# Side-chain swaps in a minibinder against an HxlR-family transcriptional regulator

Target, an HxlR-family transcriptional regulator (possibly one domain of it): MSVPSGSPPPPRGQVLSADCPSRRLLAGITSKWGVLVLVSLSHGPLRWSELLRAIGGISEKMLAQTLRAFEADGLVLREARPVVPPHVEYRLTGDGREVTDLLLPMVEWVQDHVGDVRAPSAGRDGGDGRGPARAEDSARPRPR

Starting binder, 63 residues: SKKKKKEEEEIEKQIEEFFEEMWPEMKEFFKELGPSLEEGRKVFRKVFKKAGEWVVRKYERLQ

A model of the two together, with the target as the first chain:
Amino acid sequence: MSVPSGSPPPPRGQVLSADCPSRRLLAGITSKWGVLVLVSLSHGPLRWSELLRAIGGISEKMLAQTLRAFEADGLVLREARPVVPPHVEYRLTGDGREVTDLLLPMVEWVQDHVGDVRAPSAGRDGGDGRGPARAEDSARPRPR
Amino acid sequence: SKKKKKEEEEIEKQIEEFFEEMWPEMKEFFKELGPSLEEGRKVFRKVFKKAGEWVVRKYERLQ
């Protein structure tokens, strides 16, 4: 059930304490993968495969976790398209756009100072796709 | 008011403490900046504080 009620809210001085939803939200939108997902969606709706390609190095598991968290927080909307074959698009909500706008100065600063801001490549290229194994070849894992 | 100012100071303190937890992960991303790493930290800190304030306001709206 997605309509929580009955519990008193925490005091404002505790809104960012451990295990609070607001702390998880802040961590998500300022994390490496969270920033990359939000920025990728800032240009318009994207399908799963487009996000996976745009964010080199992200695993399918990590992308799914990130999108699910952002959906739960009201930042991303998942829309199923009634076409054949059916596919899903993701887009920013109004709140998602607001928070992404706050992140853009950092993203722009990084772009100006490295010239080429890329997500790390995933290490699962060439053999891990559910379809043709040669569809993508820009993956690099981050060990450590 | 004094009550509102105290709440804002407490929230700012929590945001700053959380920034210190997050910076090591983002530091690895920013290390590719080489000599610009210190400037990158300042940029990220500023953005992190704005995002933290936004999150607090969003949580208040859901109440």

The target site comprised a loop around R12–L16, a helical stretch from S22 to T30, and a largely hydrophobic helical face from V99 to H113, bordered by acidic D95 and E98. The binder covered it with two helices joined by a loop. All structures and binding effects here came from calculation rather than experiment. Each trial was compared with the running best, initially the starting binder.

## Trial 1: L33→F, V55→K, K58→S

L33→F, V55→K and K58→S were predicted to weaken binding greatly. In the first helix, F33 lost leucine's packing on target W109 and H113. In the second, K55 brought charge beside target L25 and lost target L26, while short S58 gave up the salt bridge to target D95. Any of these could have contributed.

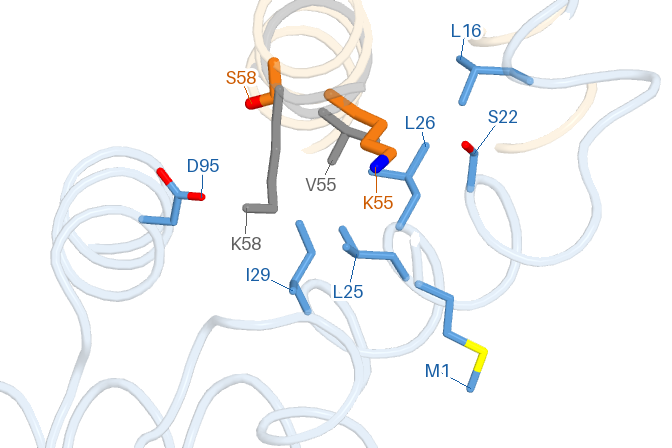
V55→K and K58→S near target L25, L26 and D95, with old side chains gray, new ones orange and target residues blue. Dashes in these pictures mark polar contacts in a single prediction; some don't hold up in repeat predictions, and the text doesn't count them.

## Trial 2: E39→K, V47→A, K58→R

With E39→K, V47→A and K58→R, all in the second helix, computed binding was essentially unchanged. R58 preserved lysine's bonds to target D95 and the D73 backbone. K39 only grazed target W109, and the smaller A47 kept target M106 but lost L103.

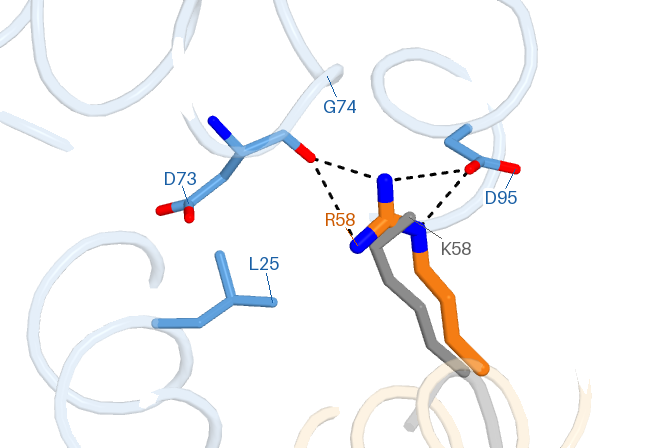
K58→R beside target D73 and D95.

## Trial 3: E10→Q, E60→M

E10→Q and E60→M left the modelled interaction about level. Q10 lost contact with target G13, and uncharged M60 gave up the salt bridge to target R12. Both contacts with this loop appeared dispensable.

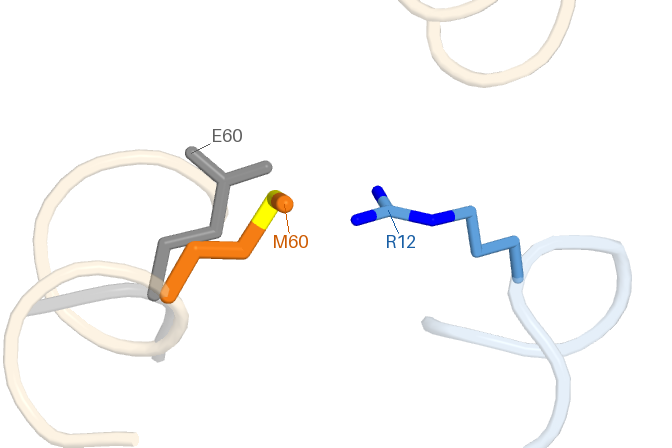
E60→M beside target R12.

## Trial 4: E7→Q, M22→L

The calculation was indifferent to E7→Q with M22→L, both in the first helix. Q7 lost the salt bridge to target R12, while similarly hydrophobic L22 took over methionine's packing on target A27.

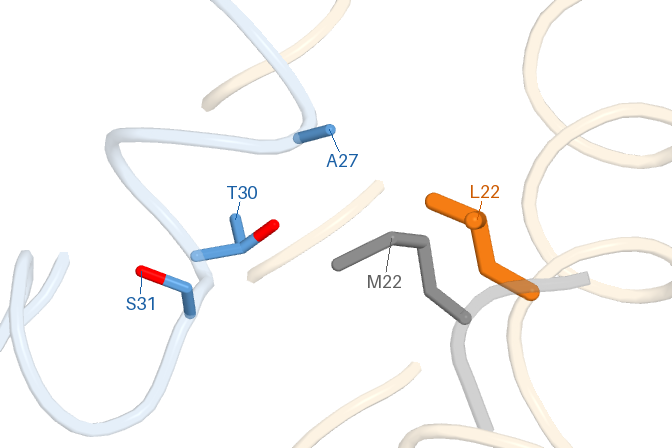
M22→L near target A27, T30 and S31.

## Trial 5: E7→Q, F18→Q

Pairing E7→Q with F18→Q barely moved computed binding. Q7 again lost its salt bridge. In the first helix, Q18 lost target A27 but packed on R23 and L26 and hydrogen-bonded to the R23 backbone, suggesting that no ring was needed here.

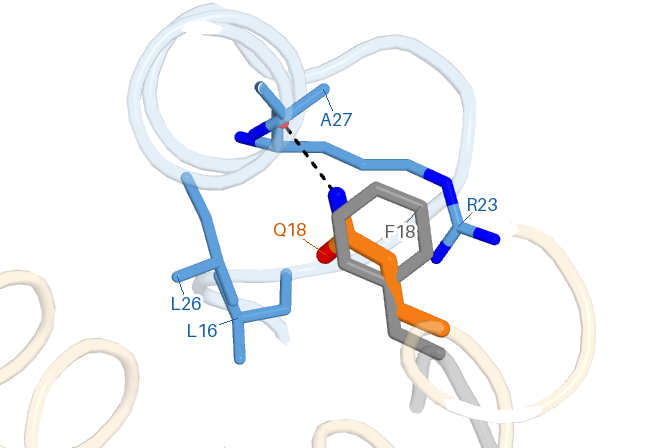
F18→Q near target R23, L26 and A27.

## Trial 6: M26→S, F48→L

M26→S and F48→L were disfavored by the calculation. Binder M26 had only brushed the target. In the second helix, F48 had covered target L26 and T30, whereas leucine reached only T30. Reduced hydrophobic coverage was a plausible cause, although neither swap was tested alone.

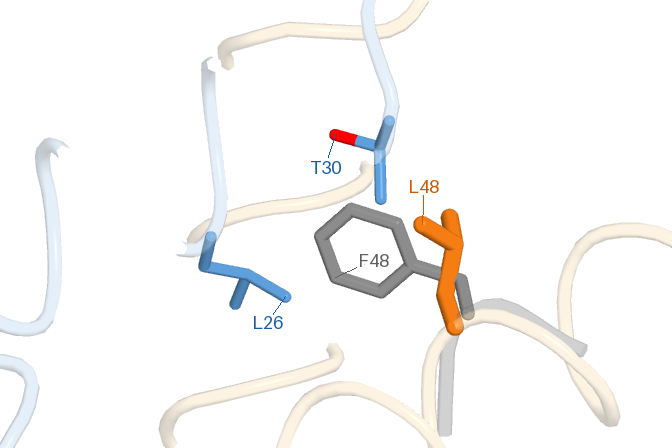
F48→L beside target L26 and T30.

## Trial 7: I11→M, Y59→F, E60→R

I11→M, Y59→F and E60→R made no clear difference to predicted binding. M11 gained packing on target V15, and F59 added target P21 to its S22 contact. R60, now sharing the charge of target R12, lost that partner.

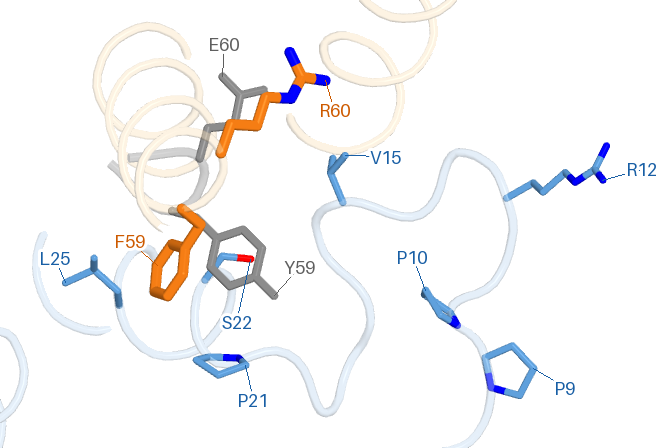
Y59→F and E60→R near target R12, V15, P21 and S22.

## Trial 8: I15→V, V55→L

Under I15→V and V55→L, the modelled interaction got weaker. Shorter V15 in the binder's first helix scarcely reached target L16. L55 kept valine's partners, target S22, L25 and L26, but neighboring V56 and Y59 each lost packing, perhaps displaced by the added bulk.

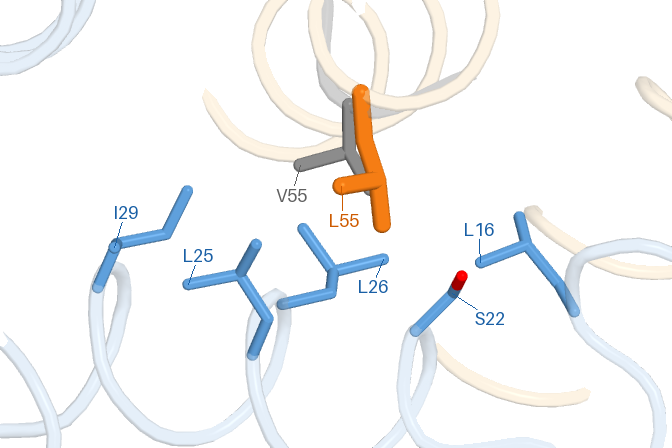
V55→L near target S22, L25 and L26.

## Trial 9: M22→F, E28→L

Computed binding held steady with M22→F and E28→L. The F22 ring extended packing from target A27 to T30 and S31 without evident benefit. Binder position 28 made no lasting contact in either form.

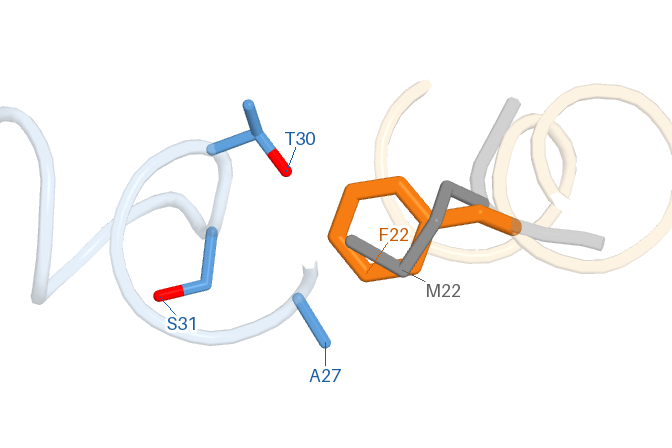
M22→F beside target A27, T30 and S31.

## Trial 10: E39→K, K58→R

E39→K and K58→R were predicted to strengthen binding, and both entered the running best. K39 packed on target W109, as glutamate had. R58 lost target L25 but kept its polar bonds and added packing on target D95, while binder R61 gained a salt bridge to target E98. Arginine's broad charged group may have suited this acidic edge.

Trial 2 differed only by V47→A, so valine was needed for the gain, probably because it reached target L103.

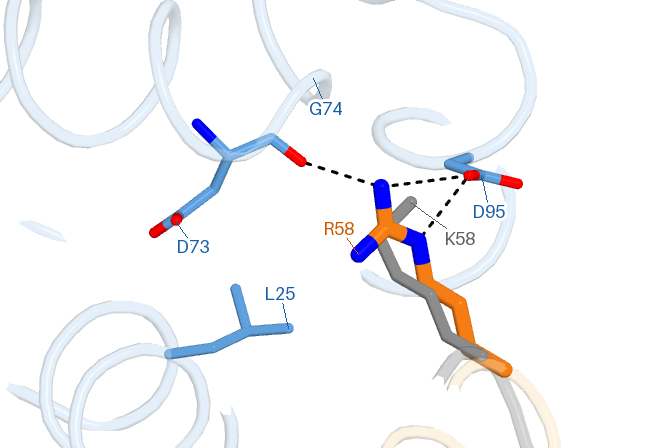
K58→R near target L25, D73 and D95.

## Trial 11: M22→R, R61→V

M22→R with R61→V had little effect on the modelled interaction. R22 made only glancing contact with target A27 and S31. At the end of the second helix, V61 lost the salt bridges to target D95 and E98, which therefore seemed inessential.

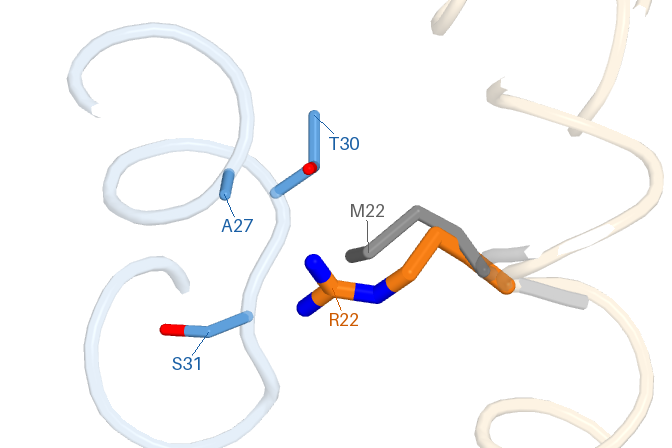
M22→R near target A27 and S31.

## Trial 12: F18→L, A51→V, E60→M

Computed binding went up with F18→L, A51→V and E60→M, and all were carried forward. In the second helix, A51 had hardly reached the target; valine packed on target L26, I29, T30, V99 and L102. L18 kept phenylalanine's partners, and M60 packed on target R12 without a salt bridge. Filling the hydrophobic pocket at position 51 was the likeliest explanation, though that swap was not isolated.

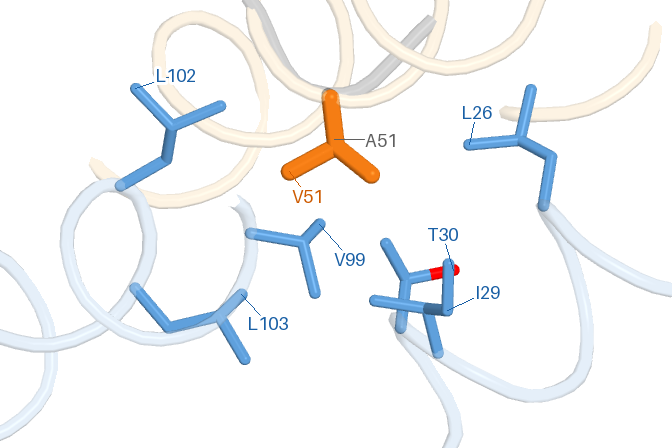
A51→V among target L26, I29, T30, V99 and L102.

## Trial 13: E32→A, F44→S, R61→K

E32→A, F44→S and R61→K were strongly disfavored by the calculation. In the second helix, small, polar S44 surrendered the ring's packing on target T30 and M106. K61 lost the bridge to target D95, and A32 merely brushed target V114. Since losing R61 had been tolerated in trial 11, suspicion fell mainly on F44→S.

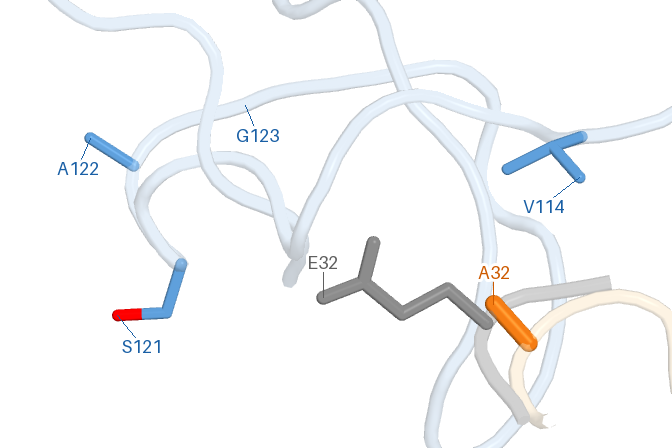
E32→A near target V114.

## Trial 14: I15→M, L18→W, V51→Y

The modelled interaction got much weaker with I15→M, L18→W and V51→Y. M15 retained target L16, and W18 traded target A27 for L16 and S22. Y51 turned toward target S22 and L25, abandoning T30, V99 and L102. The pocket that held valine was possibly too small for tyrosine, though tryptophan's bulk could also have mattered.

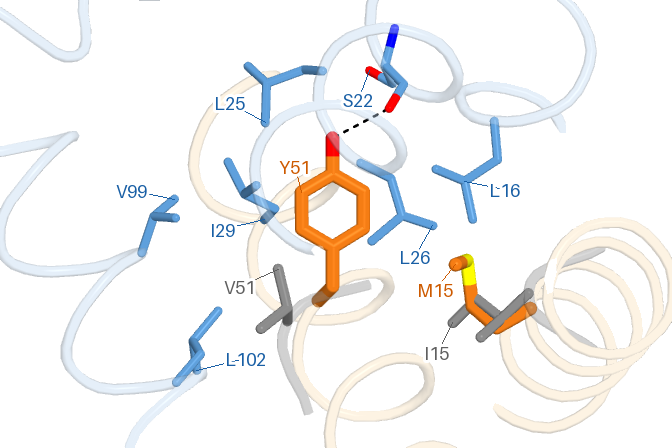
V51→Y and I15→M near target L16, S22, L25, V99 and L102.

## Trial 15: M22→H, W54→N

Computed binding went down after M22→H and W54→N. H22 gained hydrogen bonds to target T30. In the second helix, W54 had lain across target D95, E98, V99 and L102, hydrogen-bonding to E98; asparagine kept only L102. Given the tolerance at binder position 22, losing the broad ring was the more probable cause.

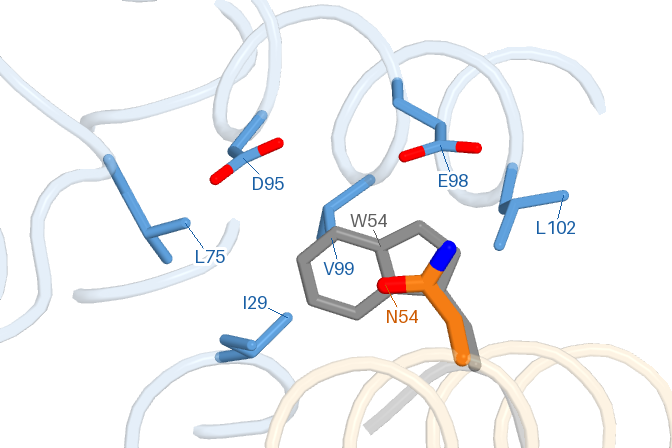
W54→N near target D95, E98, V99 and L102.

## Trial 16: E7→S, F44→M, F48→T

E7→S, F44→M and F48→T were predicted to weaken binding sharply. S7 formed hydrogen bonds to target R12 and the G13 backbone, but M44 lost target T30 and T48 lost target L26. As in trials 6 and 13, removing aromatic packing here accompanied a decline.

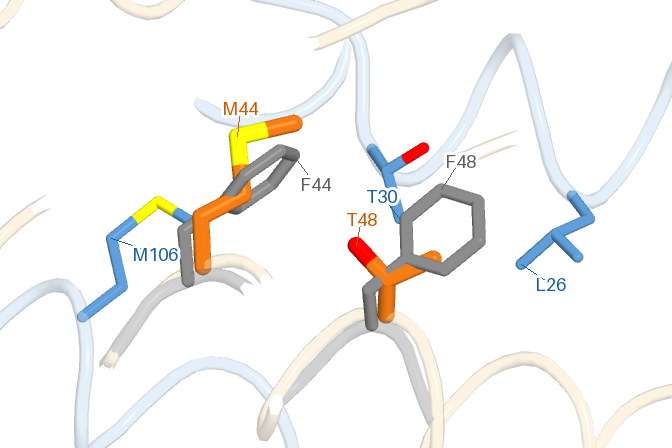
F44→M and F48→T near target L26, T30 and M106.

## Trial 17: P35→V, V43→A

The calculation favored P35→V with V43→A, and this design became the running best. In the connecting loop, proline had made no stable contact, whereas V35 packed on target W109 and H113. A43 largely withdrew from target M106 and W109, and binder E25 and E32 engaged target K32. Replacing rigid proline and trimming position 43 may together have let the loop settle against the target.

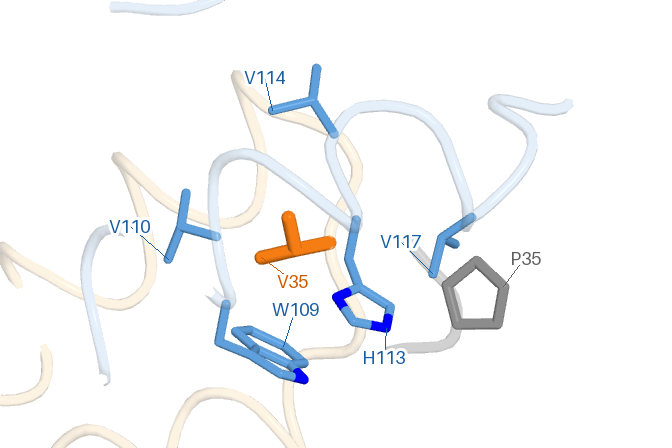
P35→V near target W109 and H113, with the old binder laid onto the new pose.

## Trial 18: F30→K, R61→F

With F30→K and R61→F, computed binding went down steeply, so neither was kept. In the first helix, charged K30 lost the ring's packing on target V110, while F61 lost the bridge to target D95. Trial 11 again pointed away from position 61, making lost hydrophobic contact the likelier reason.

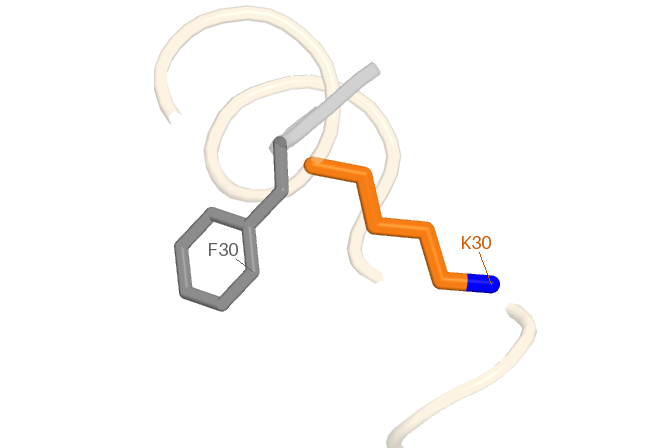
F30→K, with the old binder laid onto the new pose and no target residue close enough to draw.

## The final design

The best design, from trial 17, carried F18→L, P35→V, E39→K, V43→A, A51→V, K58→R and E60→M. It was predicted to bind far more strongly than the start, with a confidently modelled interface.

Final binder: SKKKKKEEEEIEKQIEELFEEMWPEMKEFFKELGVSLEKGRKAFRKVFKKVGEWVVRRYMRLQ

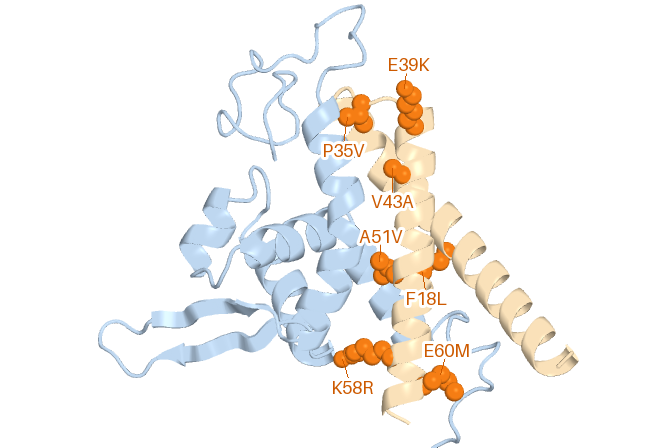
The final complex, with the target pale blue, the binder pale orange and side chains that differ from the start as orange spheres.

## What this target wants from a binder

The predictions favored a well-fitted hydrophobic core, although most evidence came from combined swaps. Aromatic binder residues F30, F44, F48 and W54 covered target V110, M106, T30, L26 and L102. Compact valines suited binder positions 47, 51 and 55, and I15 rested on target L16.

At the edges, the calculation favored binder R58, beside target D95, together with K39, and loop V35, against target W109 and H113, together with A43. Binder positions 22 and 60 accepted varied chemistry, and salt bridges from positions 7, 60 and 61 appeared expendable.

The predictions argued against shrinking the core aromatics, placing charge at binder positions 30 or 55, or crowding position 51 with a large ring. New hydrogen bonds did not rescue designs that had lost core packing.